# Editing a nanobody against a Lysinibacillus LXG protein

The starting design is a nanobody that lies across a largely helical face of its target, an LXG domain-containing protein from Lysinibacillus. All structures here are predicted, and every binding outcome is computed from them rather than measured.

Target: MYSIANFKILVDKQAEIDKIYQQCTHIIESTVTPKLQAEVDRLLKLIEDKLSKQGFTVTKTSTGLIANYQEATINVDKHSKNLEEWFYINLNSYAKDQVGIVLDMSPIMMPRISNQLDGYTDIIEQMTDTLKQAKSLQKACTNPTFIYKTQGNKVFQSAQDVVDYYFQA

Starting design: EVQLVESGGGLVQPGGSLRLSCAASGFTFSKYHMSWVRQAPGKGLEWIGRIYSFGYAEYNPSLQSLVTISRDNSKNTLYLQMNSLRAEDTATYYCARNGRYNPNEMDYWGQGTTVTVSS

Computed backbone of the complex, before any changes:
Amino acid sequence: MYSIANFKILVDKQAEIDKIYQQCTHIIESTVTPKLQAEVDRLLKLIEDKLSKQGFTVTKTSTGLIANYQEATINVDKHSKNLEEWFYINLNSYAKDQVGIVLDMSPIMMPRISNQLDGYTDIIEQMTDTLKQAKSLQKACTNPTFIYKTQGNKVFQSAQDVVDYYFQA
Amino acid sequence: EVQLVESGGGLVQPGGSLRLSCAASGFTFSKYHMSWVRQAPGKGLEWIGRIYSFGYAEYNPSLQSLVTISRDNSKNTLYLQMNSLRAEDTATYYCARNGRYNPNEMDYWGQGTTVTVSS
């Protein structure tokens, strides 16, 4: 049974967590989403410019771009992820890879891998940990920066580095 | 009563894609964070990721490029999109509900759906 003092602590932490989650929704819509779109536009522009200089005819699509050179086709096609933008990069049937623009959050506390408790867990401690995670998310969303990841978890700090990796002449 | 029912498993070729669904009932879905977890034959549980009630998803770094978690709160449904599937992605996939104020714990689990990646 909880004491009245402990009950007040729980209620205060619940209210604070709910407030942070609500603020994250607003920050994501007002700040993260537009900046992520700007990163998408920058990457696609750099890819278009690079491939055009290499003699490809580049056509914009609703989800990315297609570049053609004789029988060669390069398809860069977006698929949605929650607050990440991932692209398939396909060179006909020869190569298939993915690159993602991902919110730079380091390091995220990994959740417990097991569905089993390691003994008795205090609910106040659980909510304190949850509050820490919520604050970390809020901080990352308030001043968002992005990194670029490949399917094999290679990480780049700029769109130009991604272009150099995939489309080096 | 809380129920989570996964569907969409089956046989898929390497390099293929598959979308799993989890139908939720017996609770206010839009207020809860949700997780996907998998278990390969003879292996332990591997957390795939979590989607918060407000739509932000966090992923196991080893799987981040291969999976997408989404939700449709109007349909009480959780989704897992898997791409570029490999033989090691063969597993039983579970959806699970996270504690509303304890996202590191899962209090209800579905029965699982089996995905086999084989040529």

Numbering runs sequentially along each chain, not by an antibody scheme. In the binder's CDR2 loop, Y52, F54 and Y56 cover a hydrophobic patch formed by target Y21, C24, I28, L83, M105 and L137. In CDR3, R100 forms a salt bridge with target D18, Y101 meets target Q14 and M127, and N102 hydrogen-bonds to target Q126. Framework W47 rests on target M110 and P111. This design is the current lead until a variant beats it.

## Step 1: Y101F, P103D, N104D, M106L

Do these edits give the binder better predicted affinity than the current lead has?

Prediction: No, far poorer. The lead stays.

Binder Y101 loses its hydroxyl, while P103, which lies against target T130, and its neighbour N104 both become acidic. Binder M106 only grazes target R112 beforehand. Adjacent negative charges may be costly here, but the variant has no reliable placement to inspect.

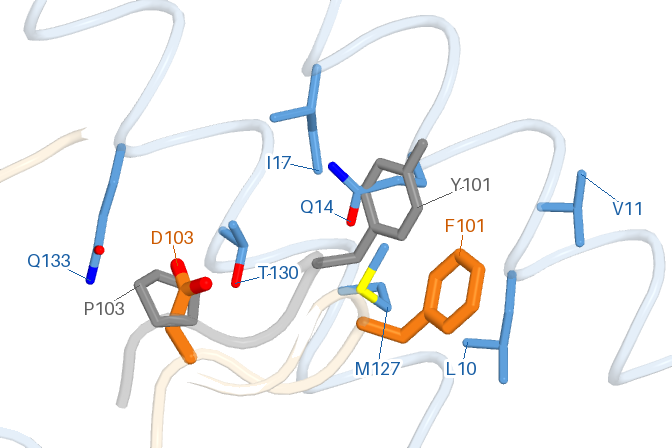
Y101F and P103D, with old side chains gray, new ones orange, and target residues including Q14, M127 and T130 blue. Throughout, dashed lines are the polar contacts of just the one model drawn; a bond that most other predictions lack is treated as absent in the text.

## Step 2: Y56I, E58Y

Would you keep this variant or drop it?

Prediction: Keep it; modelled binding improves, and it becomes the current lead.

Binder I56 retains the tyrosine's contacts with target L83, M105 and L137 and adds I28 and L103. Binder position 58 moves from target I108 to M105 as the pose shifts. A compact, branched side chain plausibly fits the hydrophobic patch better, though either edit could drive the gain.

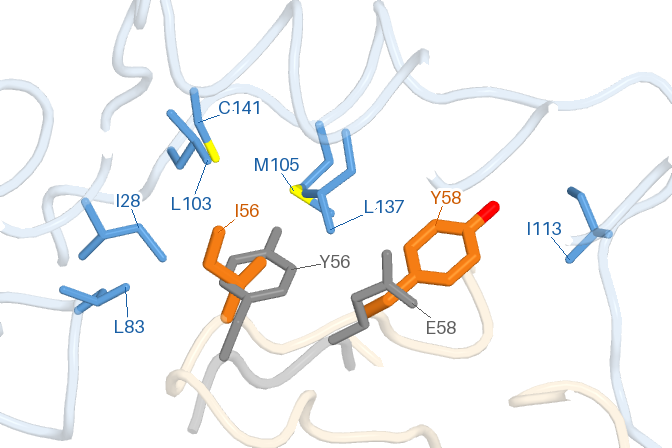
Y56I and E58Y with target I28, L83, L103, M105 and L137.

## Step 3: H33F, Y52M, Y58L, P103D

Up, down or flat: where does predicted binding go?

Prediction: Down. The lead is unchanged.

Binder M52 keeps target L137 but loses Y21, which binder F33 still touches. Binder L58 meets target M105 and Q133, and D103 adds a backbone hydrogen bond with target T130. Losing the aromatic contact between binder Y52 and target Y21 may outweigh the additions.

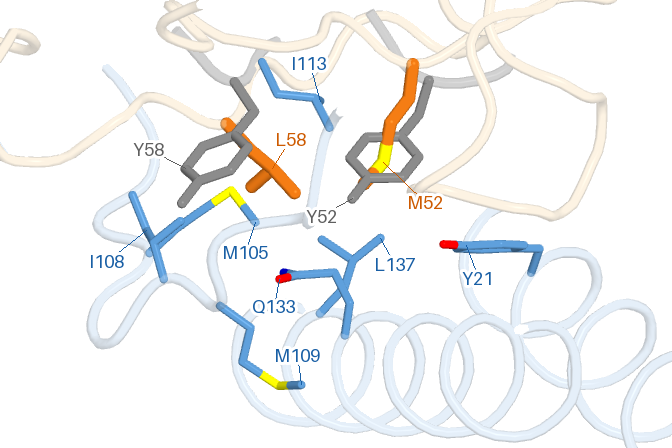
Y58L and Y52M with target Y21, M105, Q133 and L137.

## Step 4: G55D, I56P, Y59G, N104D

Are these edits expected to make the binder less effective?

Prediction: Yes, far less effective, so they are discarded.

Of these binder residues, only I56 is firmly engaged in the lead, within the hydrophobic patch. No dependable pose emerges afterwards. Introducing proline while removing one glycine and adding another could distort the CDR2 backbone.

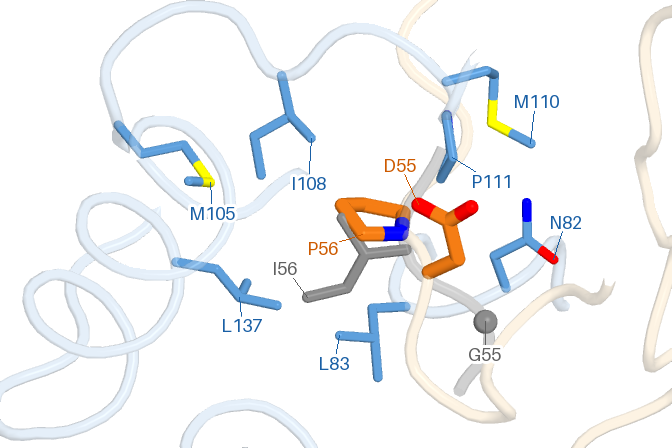
I56P and G55D with target N82, L83, M105 and L137.

## Step 5: H33V, P103A

True or false: this pair costs the binder some predicted binding.

Prediction: False; it gains binding and becomes the current lead.

Binder V33 largely withdraws from target Y21, while A103 trades proline's packing against target T130 for a backbone hydrogen bond. Unlike proline, alanine has a backbone NH and may let CDR3 settle differently. Elsewhere, binder Y52 gains a hydrogen bond to target Q133, and binder L45 reaches target I113. Neither edit is tested alone.

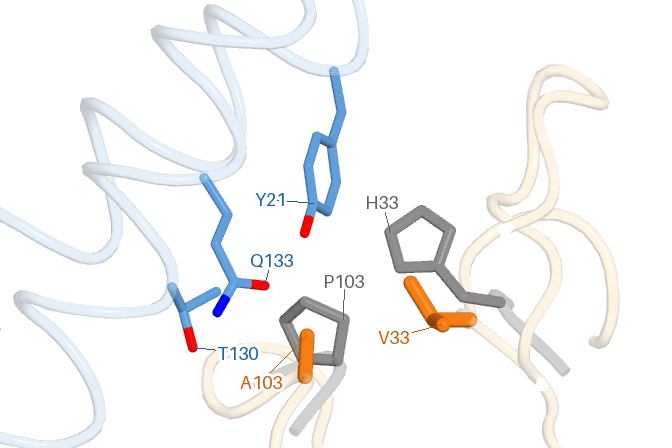
P103A and H33V with target Y21, T130 and Q133.

## Step 6: Y101R, N102Y

Does this pair improve on the current lead's computed affinity?

Prediction: No, affinity is far poorer. The lead holds.

Binder Y101 contacts target Q14, I17, D18 and M127, whereas arginine manages only a backbone hydrogen bond with Q14. Binder Y102 gives up asparagine's hydrogen bond to target Q126. Neighbouring bonds to target T130 and Q133 also vanish, suggesting that the loop is unseated.

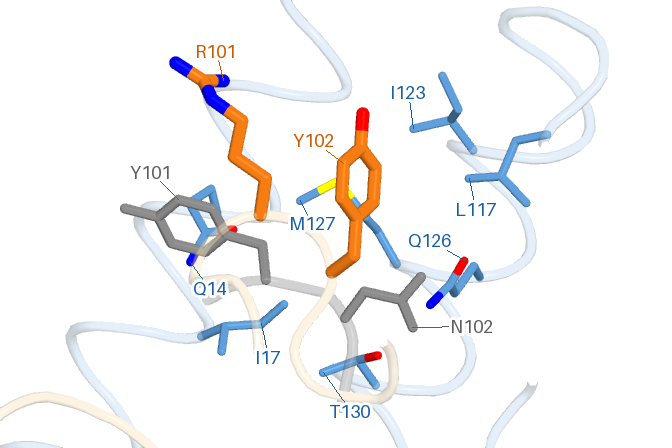
Y101R and N102Y with target Q14, I17, Q126 and M127.

## Step 7: R100K, N104T

Is this a variant to keep or to drop?

Prediction: Drop it; modelled binding suffers badly.

Binder K100 preserves the positive charge but not the salt bridge to target D18. Binder T104 touches target P111 instead of hydrogen-bonding to Q133. Binder R50 and Y52 lose their bonds to that glutamine too, and a new one from Y58 apparently cannot compensate.

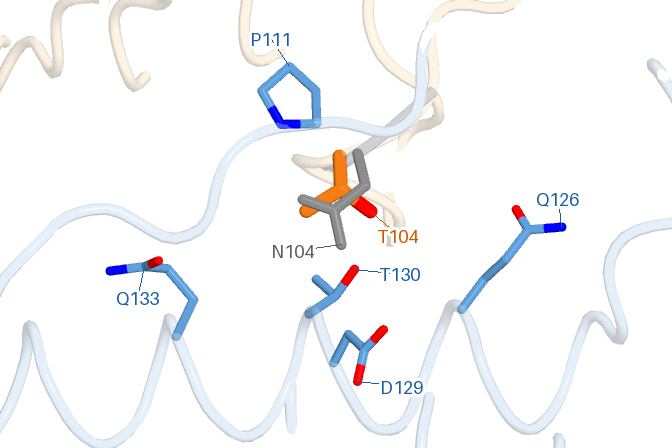
N104T with target P111, T130 and Q133.

## Step 8: Y58E, E105K

Is predicted binding up, down or flat?

Prediction: Roughly flat, so the lead remains.

Binder E58 keeps target I108 and L137 but loses M105. Binder K105 replaces a loosely engaged glutamate and forms a salt bridge with target D118. Meanwhile, binder R50 and Y52 lose hydrogen bonds to target Q133, so gains and losses may cancel.

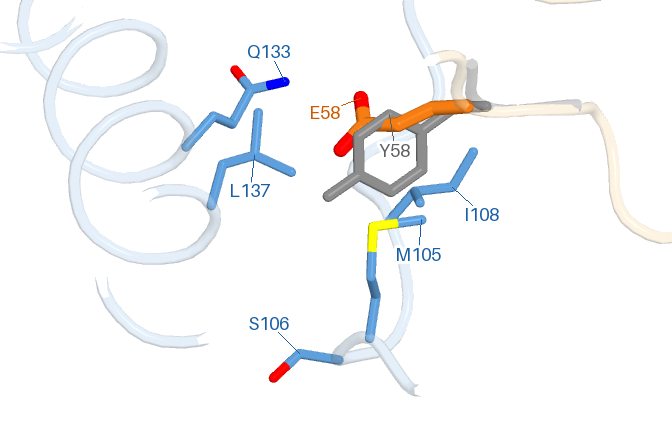
Y58E with target M105, I108, Q133 and L137.

## Step 9: R50T, I56E, A103G, E105Y

Do these edits leave the modelled binder less effective?

Prediction: Yes, much less effective. None is kept.

In the lead, binder R50 and A103 hydrogen-bond with target Q133 and T130 respectively, and binder I56 nestles against target I28, M105 and L137. The variant cannot be placed with confidence. Burying glutamate among those nonpolar residues is a likely penalty, though not an isolated one.

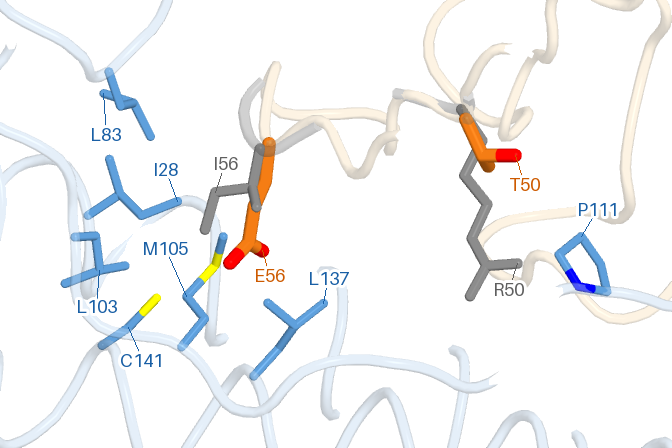
I56E and R50T, laid onto the earlier design's pose, with target I28, M105, P111 and L137.

## Step 10: Y101F, A103D, N104D, M106L

True or false: these edits sacrifice predicted binding.

Prediction: True, a great deal is lost. The lead stands.

This recreates the CDR3 of step 1, again without a trustworthy pose. Binder F101 lacks a hydroxyl to offer target D18, and D104 replaces the amide of a residue bonded to target Q133. Binder D103 still allows a pose in step 3, so it seems unlikely to be the whole cause.

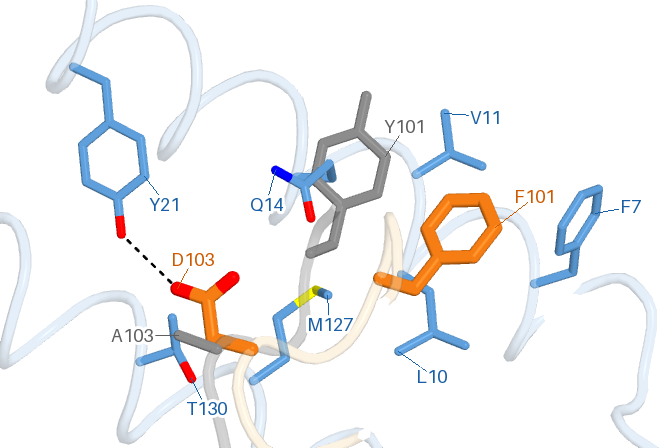
Y101F and A103D with target Q14, Y21, M127 and T130.

## Step 11: F54L, N104I

Is this variant's expected affinity better than the current lead's?

Prediction: No, it is far poorer, and the variant is set aside.

Binder F54 spans target Y21, C24, T25, I28 and L137, a surface that leucine may be too small to cover. Isoleucine's side chain cannot hydrogen-bond to target Q133, the partner of binder N104. With no convincing pose, both explanations remain inferences.

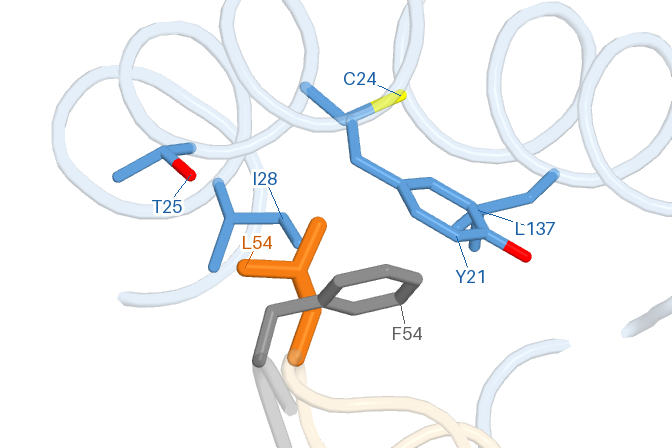
F54L with target Y21, C24, T25, I28 and L137.

## Step 12: S53F, Y58E, R100K, Y101S

Would you keep these edits or drop them?

Prediction: Keep them; computed binding improves, making this the current lead.

Binder F53 gains a contact with target Y21 that serine lacks. Binder E58 lies along target M105 and I108 and hydrogen-bonds to Q133. Binder K100 loses the salt bridge to target D18, but S101 still hydrogen-bonds to that aspartate and touches target Q14 and I17.

The added aromatic contact is a plausible source of the gain, but nothing isolates it. Y58E and R100K also appear in a flat and a losing variant respectively, so an edit's companions matter.

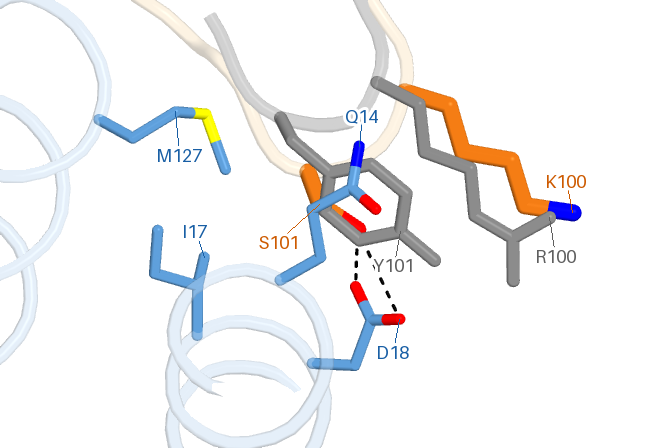
Y101S and R100K with target Q14, I17, D18 and M127.

## Step 13: R50Q, G55R, E58D, D107E

Does modelled binding go up, go down or stay flat?

Prediction: Sharply down. The lead is retained.

Binder D58 keeps target I108 but loses M105 and the Q133 hydrogen bond, perhaps because aspartate is shorter. Binder R55 gains a bond to the backbone of target N82, while binder I51 loses that neighbour and Y59 loses its bond to target E84. Binder positions 50 and 107 make little or no contact either way.

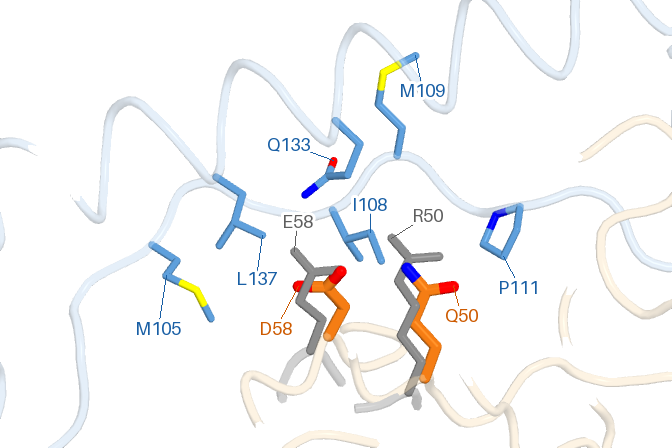
E58D and R50Q with target M105, I108 and Q133.

## Step 14: F54S, A57I

Is the binder predicted to be less effective with this pair?

Prediction: Yes, by a wide margin. Neither edit is adopted.

Binder S54 merely skims the hydrophobic patch that phenylalanine covers. Binder I57 gains contact with target E84, but a nonpolar group beside an acid is probably poor compensation for the missing ring.

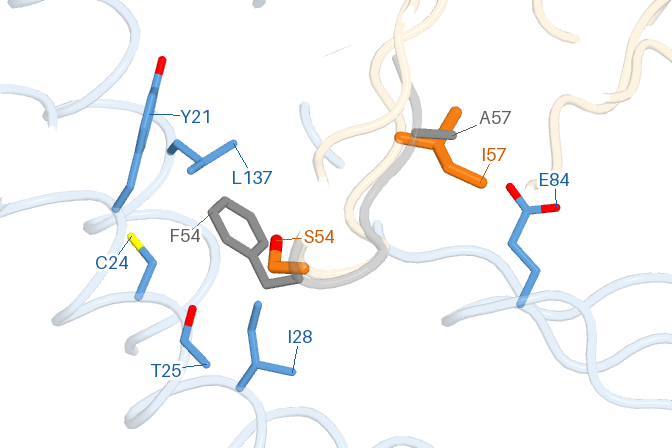
F54S and A57I with target Y21, C24, I28, E84 and L137.

## Step 15: R50V, F54Y

True or false: this pair weakens computed binding.

Prediction: True, and severely. The lead carries on.

Binder R50 only brushes the target in the lead, whereas F54 sits against target Y21, C24, I28 and L137. The variant finds no credible pose. Tyrosine's hydroxyl may not fit the patch, or R50 may support the binder's loops in ways these contacts do not show.

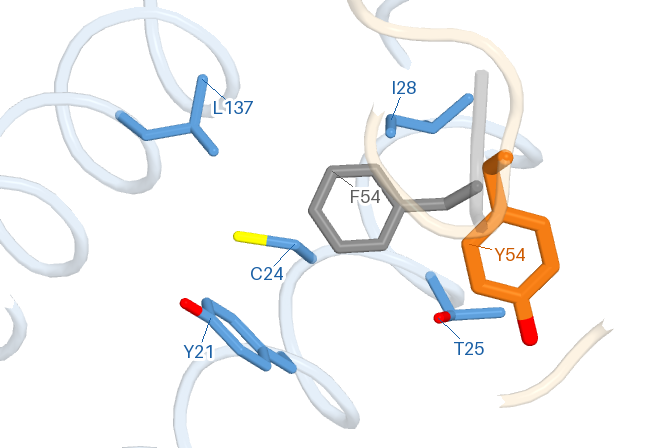
F54Y, laid onto the earlier design's pose, with target Y21, C24, I28 and L137.

## Step 16: I51Y, M106V

Do these edits raise predicted affinity above the current lead's?

Prediction: No, it falls far below. Both are dropped.

Binder Y51 keeps its contact with target N82 and adds a hydrogen bond, but binder Y59 loses its bond to target E84. Binder M106 reaches target P111 and I113, while valine only grazes I113, suggesting that methionine's length matters.

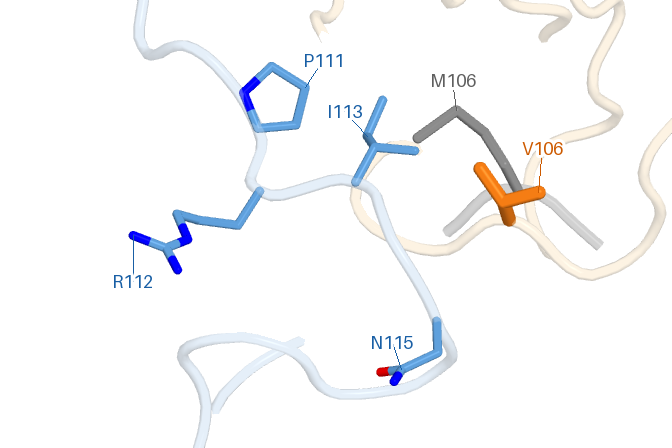
M106V with target P111 and I113.

## What this target wants from a binder

The best design comes from step 12 and is predicted to bind far better than the start. It carries H33V, S53F, Y56I, R100K, Y101S and P103A, with position 58 back at its original glutamate.

Final design: EVQLVESGGGLVQPGGSLRLSCAASGFTFSKYVMSWVRQAPGKGLEWIGRIYFFGIAEYNPSLQSLVTISRDNSKNTLYLQMNSLRAEDTATYYCARNGKSNANEMDYWGQGTTVTVSS

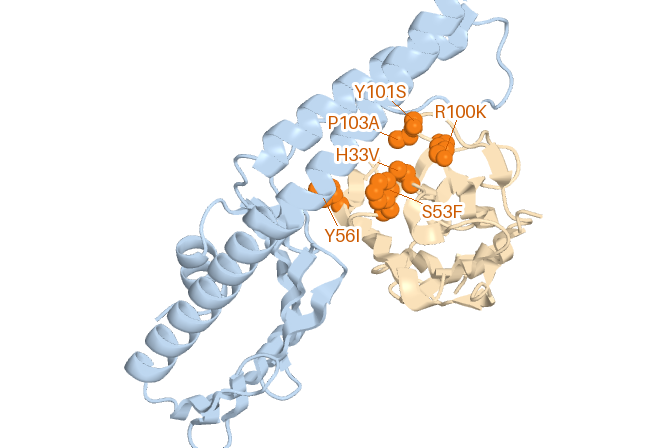
The whole final complex, with the target pale blue, the binder pale orange and side chains that differ from the start as orange spheres.

Because every step combines edits, preferences at single positions are inferred. The predictions favor a hydrophobic CDR2, with aromatic residues at binder 52, 53 and 54 around target Y21, and isoleucine at 56 against target I28, L83, L103, M105 and L137. Binder L45, W47, M106 and W109 cover a second nonpolar stretch, from target I108 to I113.

Around these patches, they favor hydrogen-bonding side chains: binder E58 for target Q133, binder S101 for target D18, and binder N102 and N104 for the target's Q126 and T130 region. Alanine appears to suit binder position 103.

They disfavor charge or proline at binder 56 and aspartate at 103. Every variant replacing binder R50, F54, G55, N104 or M106 is also predicted to bind far worse, even with conservative substitutions, so the predictions favor leaving those residues in place.